The target is a DUF5615 domain-containing protein from Chromatiales, and the sequence used here may represent one domain of it. Its site combines a helical segment with neighboring strands, and is approached by a 64-residue minibinder.

Target sequence: MKVLCDVHMPYRLVNQRRERGVDATHVNRILDGSETKDSEVAAFADANAMVLISKDRDFRDSHFLSGTPARLLRVTLGNLSNTALLALFEEHWDALACALAESPRYVELDSGGVIVFETTAHRTSW

Starting binder: QEEELTEEQKRELRVFKKMIENYKVVGGREEKLRFFAEIERSFRSFPRTKEERRLARRIKRFLQ

A model of the two together, with the target as the first chain:
């Protein structure tokens, strides 16, 4: 599974996931780095079959309104330390990876765990 | 009298409608309640409107 962490995600998270064998990239390493527009970040993730990992509500909005990024993990924790964030990713990664293996997919991670949103089969282009 | 929603609030209502119309929350009752709590926290910043109240009622029925 390939993941793209947006500008607000810590490098420590990218490094942690790489140590676990995940193909993880930080947005600072692509395109215009931290200056890359949100639409360009989402398009890059989709073109490269990446899951976008972000805290940003705007990516949630574009996923539901426009279908981009097609696979989005949203971290809904506002004031969490990097250490606590890494611990949540360690605890929940197997569930996150399983849920995000399919597209389109929206998943939230909060202190209570993982919330998975699946499209209804009769409402997708089958 | 209803207060008028901002453009950002109107966008958020469209997002929530799409979430409940075209998606399902996978999991048990606890996962669904956490999702509802997130939406309710978002609604606390909204003016009290008929549209907000209608959406909240739909979400509660959806969770049943």
């Amino acid at each position: 599974m390939k993941v793209l962490c947006d500008v607000h995600m810590p490098y420590r998270l990218v490094n942690q996931r790489r140590e676990r064998g995940v193909d993880a990239t930080h947005v600072n390493r692509i395109l215009d780095g931290s200056e890359t527009k949100d639409s360009e970040v989402a398009a890059f993730a989709d073109a490269n079959a990446m899951v976008l990992i972000s805290k940003d509500r705007d990516f949630r909005d574009s996923h539901f309104l426009s279908g981009t990024p097609a696979r989005l993990l949203r971290v809904t924790l506002g004031n969490l330390s990097n250490t606590a964030l890494l611990a949540l990713f360690e605890e929940h990664w197997d569930a996150l990876a399983c849920a995000l293996a399919e597209s389109p997919r929206y998943v939230e991670l909060d202190s209570g765990g993982v919330i998975v949103f699946e499209t209804t089969a009769h409402r997708t282009s089958w | 009298q209803e207060e008028e929603l901002t453009e950002e609030q109107k966008r958020e209502l469209r997002v929530f409608k799409k979430m409940i119309e075209n998606y399902k929350v996978v999991g048990g009752r606890e996962e669904k309640l956490r999702f509802f709590a997130e939406i309710e926290r978002s609604f606390r910043s909204f003016p009290r409107t008929k549209e907000e109240r209608r959406l909240a009622r739909r979400i509660k029925r959806f969770l049943q």

In the starting complex, the binder's first helix lies against target F64 and L65, with salt bridges to nearby R57 and R60. A short binder strand pairs with the target backbone at V116 and E118, and the second helix reaches target R74, D110 and F117. All structures here are predicted, and every judgment of binding is computed from them rather than measured. Each variant mutates the parent, meaning the best binder so far, and is compared with it.

E31->Q, in the second helix, leaves predicted binding essentially unchanged. Glutamate and glutamine both only graze target V114 and I115, so the charge seems to matter little in this setting. The parent keeps E31.

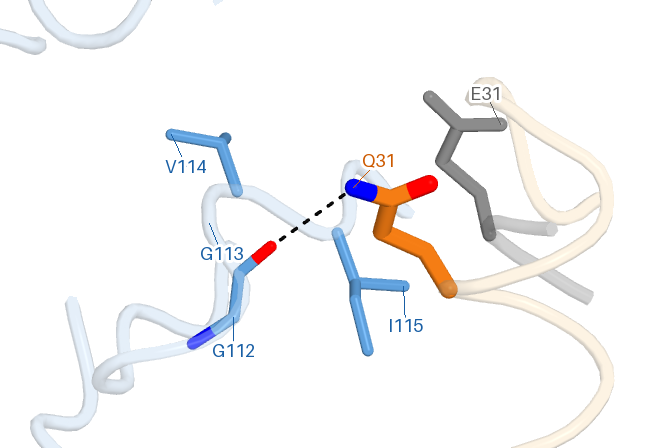
E31->Q near target G112, G113, V114 and I115, with the old side chain gray, the new one orange and target residues blue. Only one of the repeated predictions is pictured each time, with dashes for its possible hydrogen bonds; a bond that most other predictions lack is treated as absent in the text.

K24->G, in the strand, is disfavored by the calculation. The lysine's backbone hydrogen-bonds to that of target E118, whereas the variant cannot be placed reliably. Glycine retains the bonding groups, but its flexibility probably makes the strand harder to hold in shape.

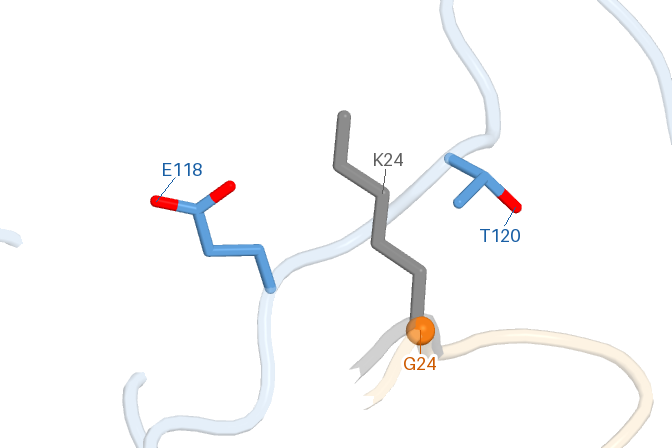
K24->G with target E118 and T120.

N22->M, at the end of the first helix, ranks lower. N22 makes a main-chain hydrogen bond with target T120, and with methionine the binding geometry becomes uncertain. Asparagine readily adopts the conformations that terminate helices, which may matter at this junction with the strand.

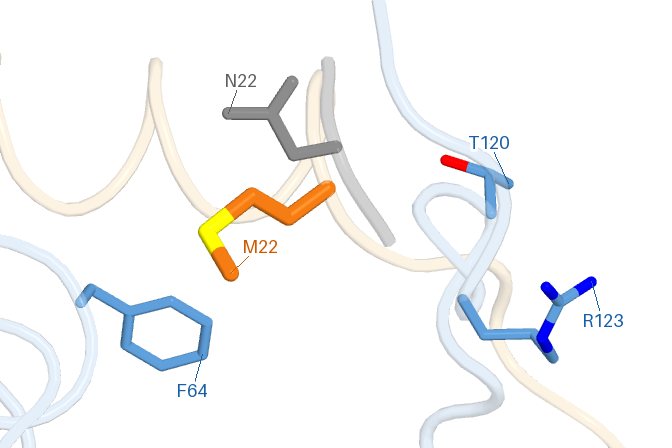
N22->M with target F64, T120 and R123.

With V15->K, in the first helix, predicted binding is reduced. Valine nestles against target D61, F64 and L65, while the lysine variant yields no dependable arrangement. Burying a long, charged side chain in this largely nonpolar patch likely costs more than D61 could repay.

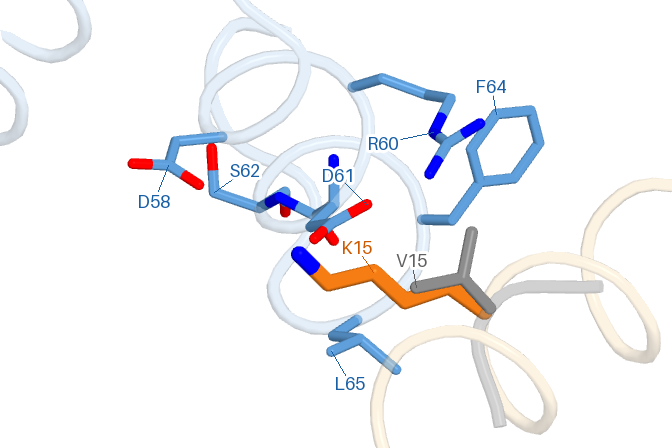
V15->K, overlaid on the parent's pose, with target D61, F64, L65 and their neighbors.

F16->T, also in the first helix, ranks about level with the parent. The ring's marginal contact with target R60 disappears, as does the salt bridge from binder E12 to target R57. Neither appears decisive in this parent, which is retained.

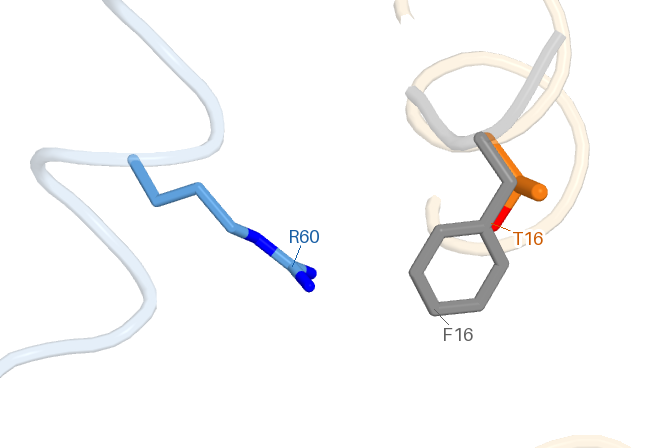
F16->T beside target R60.

Y23->R, in the strand, is predicted to weaken binding. Tyrosine hydrogen-bonds to target H63 and rests against F64, F117, E118 and T119. The arginine variant has no trustworthy placement, suggesting that a flexible cation is a poor substitute for a ring among these aromatic neighbors.

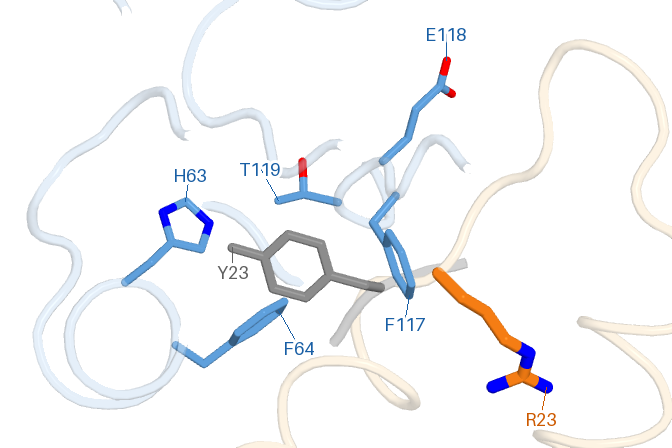
Y23->R, overlaid on the parent's pose, with target H63, F64, F117, E118 and T119.

The calculation disfavors N22->L. As with methionine, a complex with a backbone bond to target T120 gives way to an ill-defined one. Both nonpolar replacements point to a preference for asparagine's polarity or backbone geometry where the helix ends.

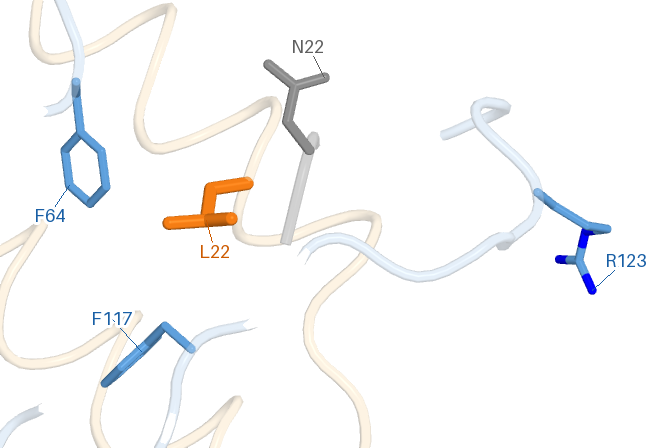
N22->L with target F64, F117 and R123.

M19->F, in the first helix, makes no appreciable difference to predicted binding. Either side chain lies against target F64 and F117, so the patch seems to accept both hydrophobic shapes. Binder Y23 trades packing against target E118 for H63, and binder E8 loses its salt bridge to target R57. Methionine stays.

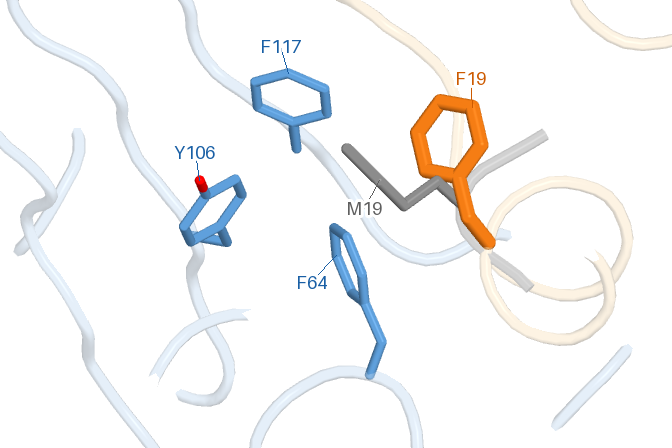
M19->F with target F64, Y106 and F117.

A56->L, in the third helix, ranks far higher. Neither residue makes a lasting contact with the target, but the binder's strand engages differently: Y23 packs against target H63, K24 forms a salt bridge with target E118, and V25 meets target I115, while V26 loses its packing against E118. The larger side chain may adjust the binder's own fold and so present the strand better. This variant becomes the parent.

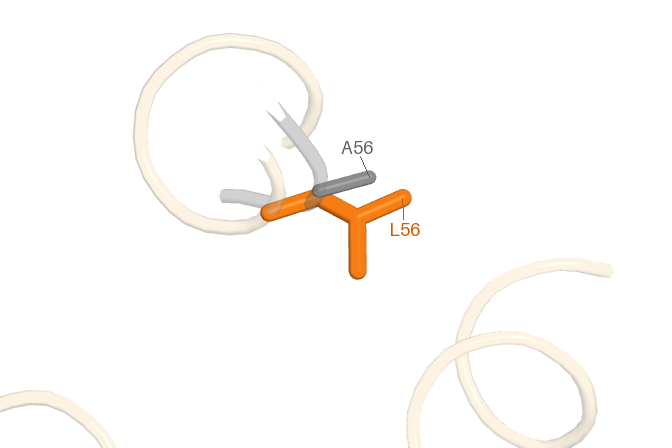
A56->L, with no target residue close enough to be drawn.

I20->D, in the first helix, is predicted to destabilize the complex greatly. Neither side chain touches the target consistently, yet the newly gained contacts of binder Y23, K24 and V25 vanish, and binder E12 approaches the like-charged target D61. Added packing by binder V26 and E31 does not compensate. Aspartate plausibly disturbs a support within the binder.

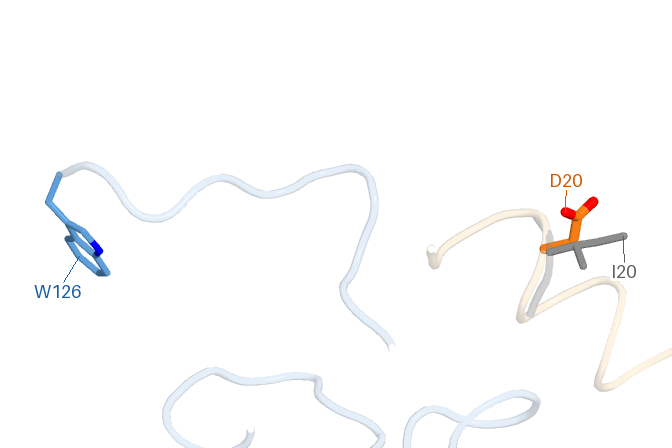
I20->D with target W126.

F16->I reduces predicted binding. In this parent the ring lies against target R60, a contact isoleucine does not maintain. Binder Y23 also loses its packing against target H63, and binder E12 nears target D61. Threonine was tolerated earlier, so the ring's value may depend on the parent, although the replacements also differ.

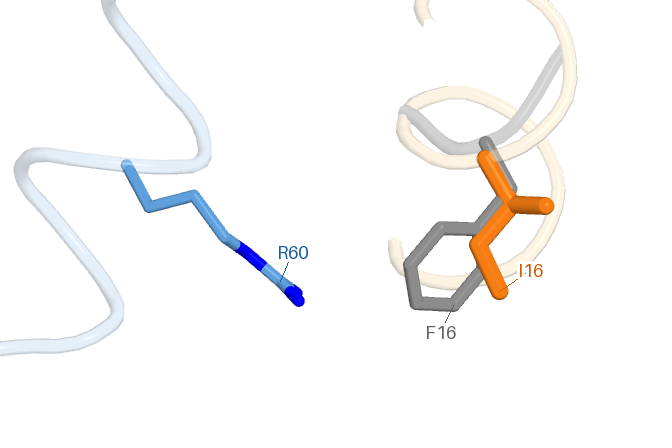
F16->I beside target R60.

E38->D, in the second helix, is disfavored. Glutamate forms a salt bridge with target R74 despite lying near the acidic E108, whereas aspartate keeps no regular target contact. The charge is the same, so the likely cause is a side chain too short to reach its partner.

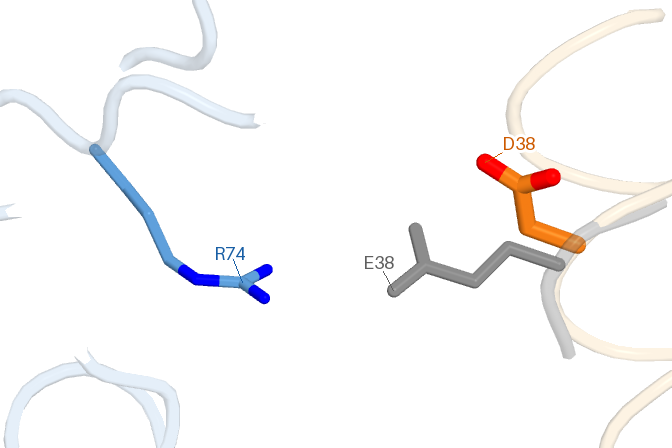
E38->D beside target R74.

R58->L, in the third helix, ranks far lower. Neither residue engages the target steadily, but packing is lost between binder Y23, E31 and F62 and target H63, G113 and F117, respectively, while binder V26 regains target E118. The effect appears indirect, and the contacts do not reveal its origin.

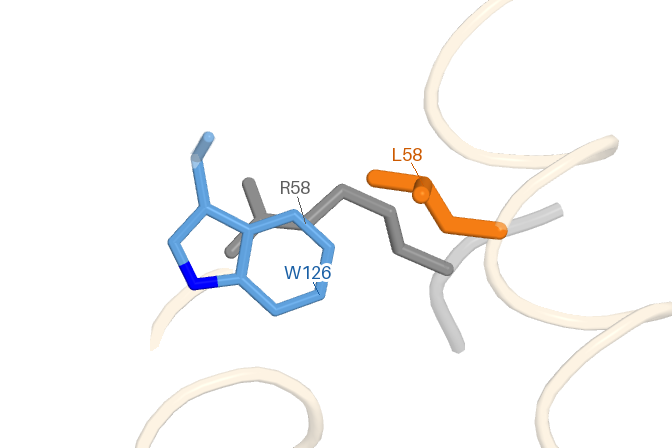
R58->L with target W126.

Predicted binding falls sharply with I20->L. Position 20 again has no persistent target partner. Binder K18 gains contact with target L65, but the K24 salt bridge to target E118 is lost, along with packing against target H63 and G113. Since both leucine and aspartate are disfavored, isoleucine's particular branched shape probably matters beyond its hydrophobicity.

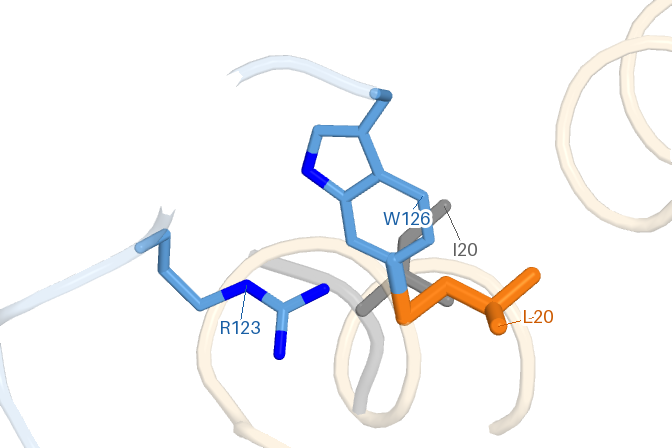
I20->L with target R123 and W126.

F62->Y, in the third helix, is strongly disfavored by the calculation. Phenylalanine leans on target F117, and tyrosine does not hold that contact. Binder Y23 also loses its hydrogen bond and packing with target H63, although binder M19 and V26 gain contacts. The added hydroxyl may be hard to accommodate in a nonpolar space, displacing its neighbors.

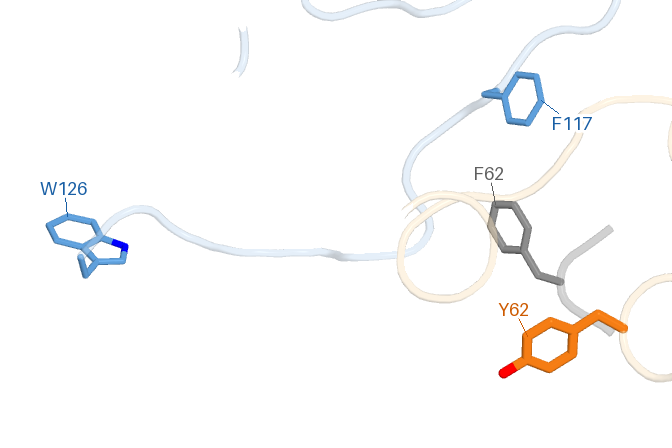
F62->Y with target F117 and W126.

E31->Q, now made in the parent carrying L56, is predicted to strengthen binding. Glutamate rests against target G113; glutamine keeps that contact, adds packing against I115 and hydrogen-bonds to the backbone of G112. Binder E38 gains a salt bridge to target R60, while binder E8 loses its bridge to target R57 and binder R34 its packing against G112. An amide can donate a hydrogen bond where a carboxylate cannot, and L56 may have positioned the binder to use it. The mutation is carried forward.

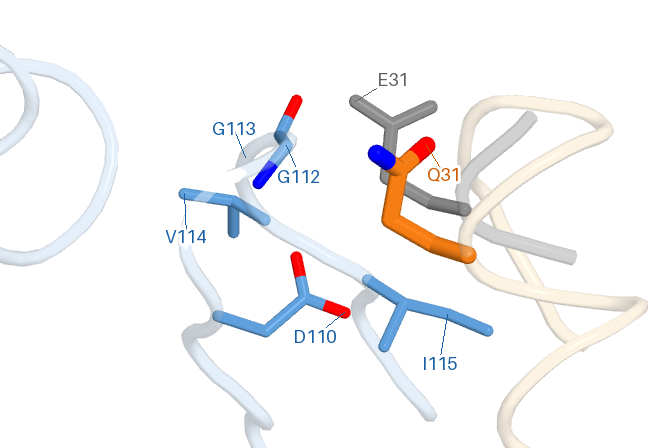
E31->Q with target D110, G112, G113, V114 and I115.

The best design overall combines A56->L and E31->Q. It ranks far higher than the starting binder, and its interface is predicted with confidence.

Final binder: QEEELTEEQKRELRVFKKMIENYKVVGGREQKLRFFAEIERSFRSFPRTKEERRLLRRIKRFLQ

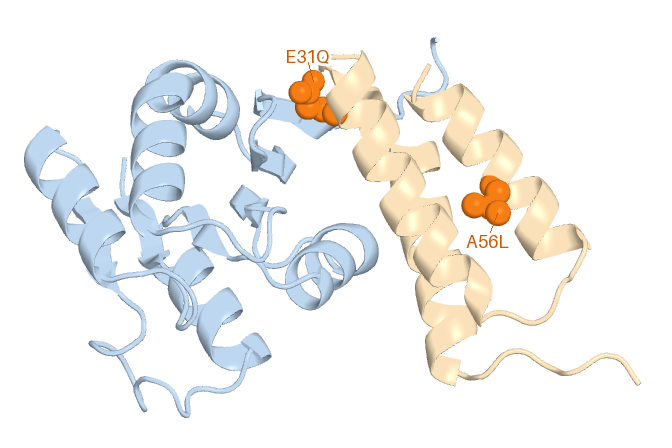
The whole final complex, with the target pale blue, the binder pale orange and the changed side chains, Q31 and L56, as orange spheres.

For this target, the predictions favor a binder that joins backbone pairing to a fitted nonpolar surface. Binder N22, K24 and V26 bond to the main chain of target T120, E118 and V116, with asparagine preferred at 22 and lysine preferred over glycine at 24. The patch around target F64, L65 and F117 suits valine at binder position 15, methionine or phenylalanine at 19, and phenylalanine at 62. Tyrosine at 23 serves both this patch and target H63. Around these, the calculation favors F16 against target R60, a glutamate at 38 long enough to reach target R74 and, once L56 is present, glutamine at 31.

The predictions also favor I20, L56 and R58, which lack steady target contacts but appear to support the binder's fit. They argue against positive charge at 15 or 23, methionine or leucine at 22, and a more flexible strand. Even conservative exchanges call for care, since I20->L, E38->D and F62->Y all reduce predicted binding.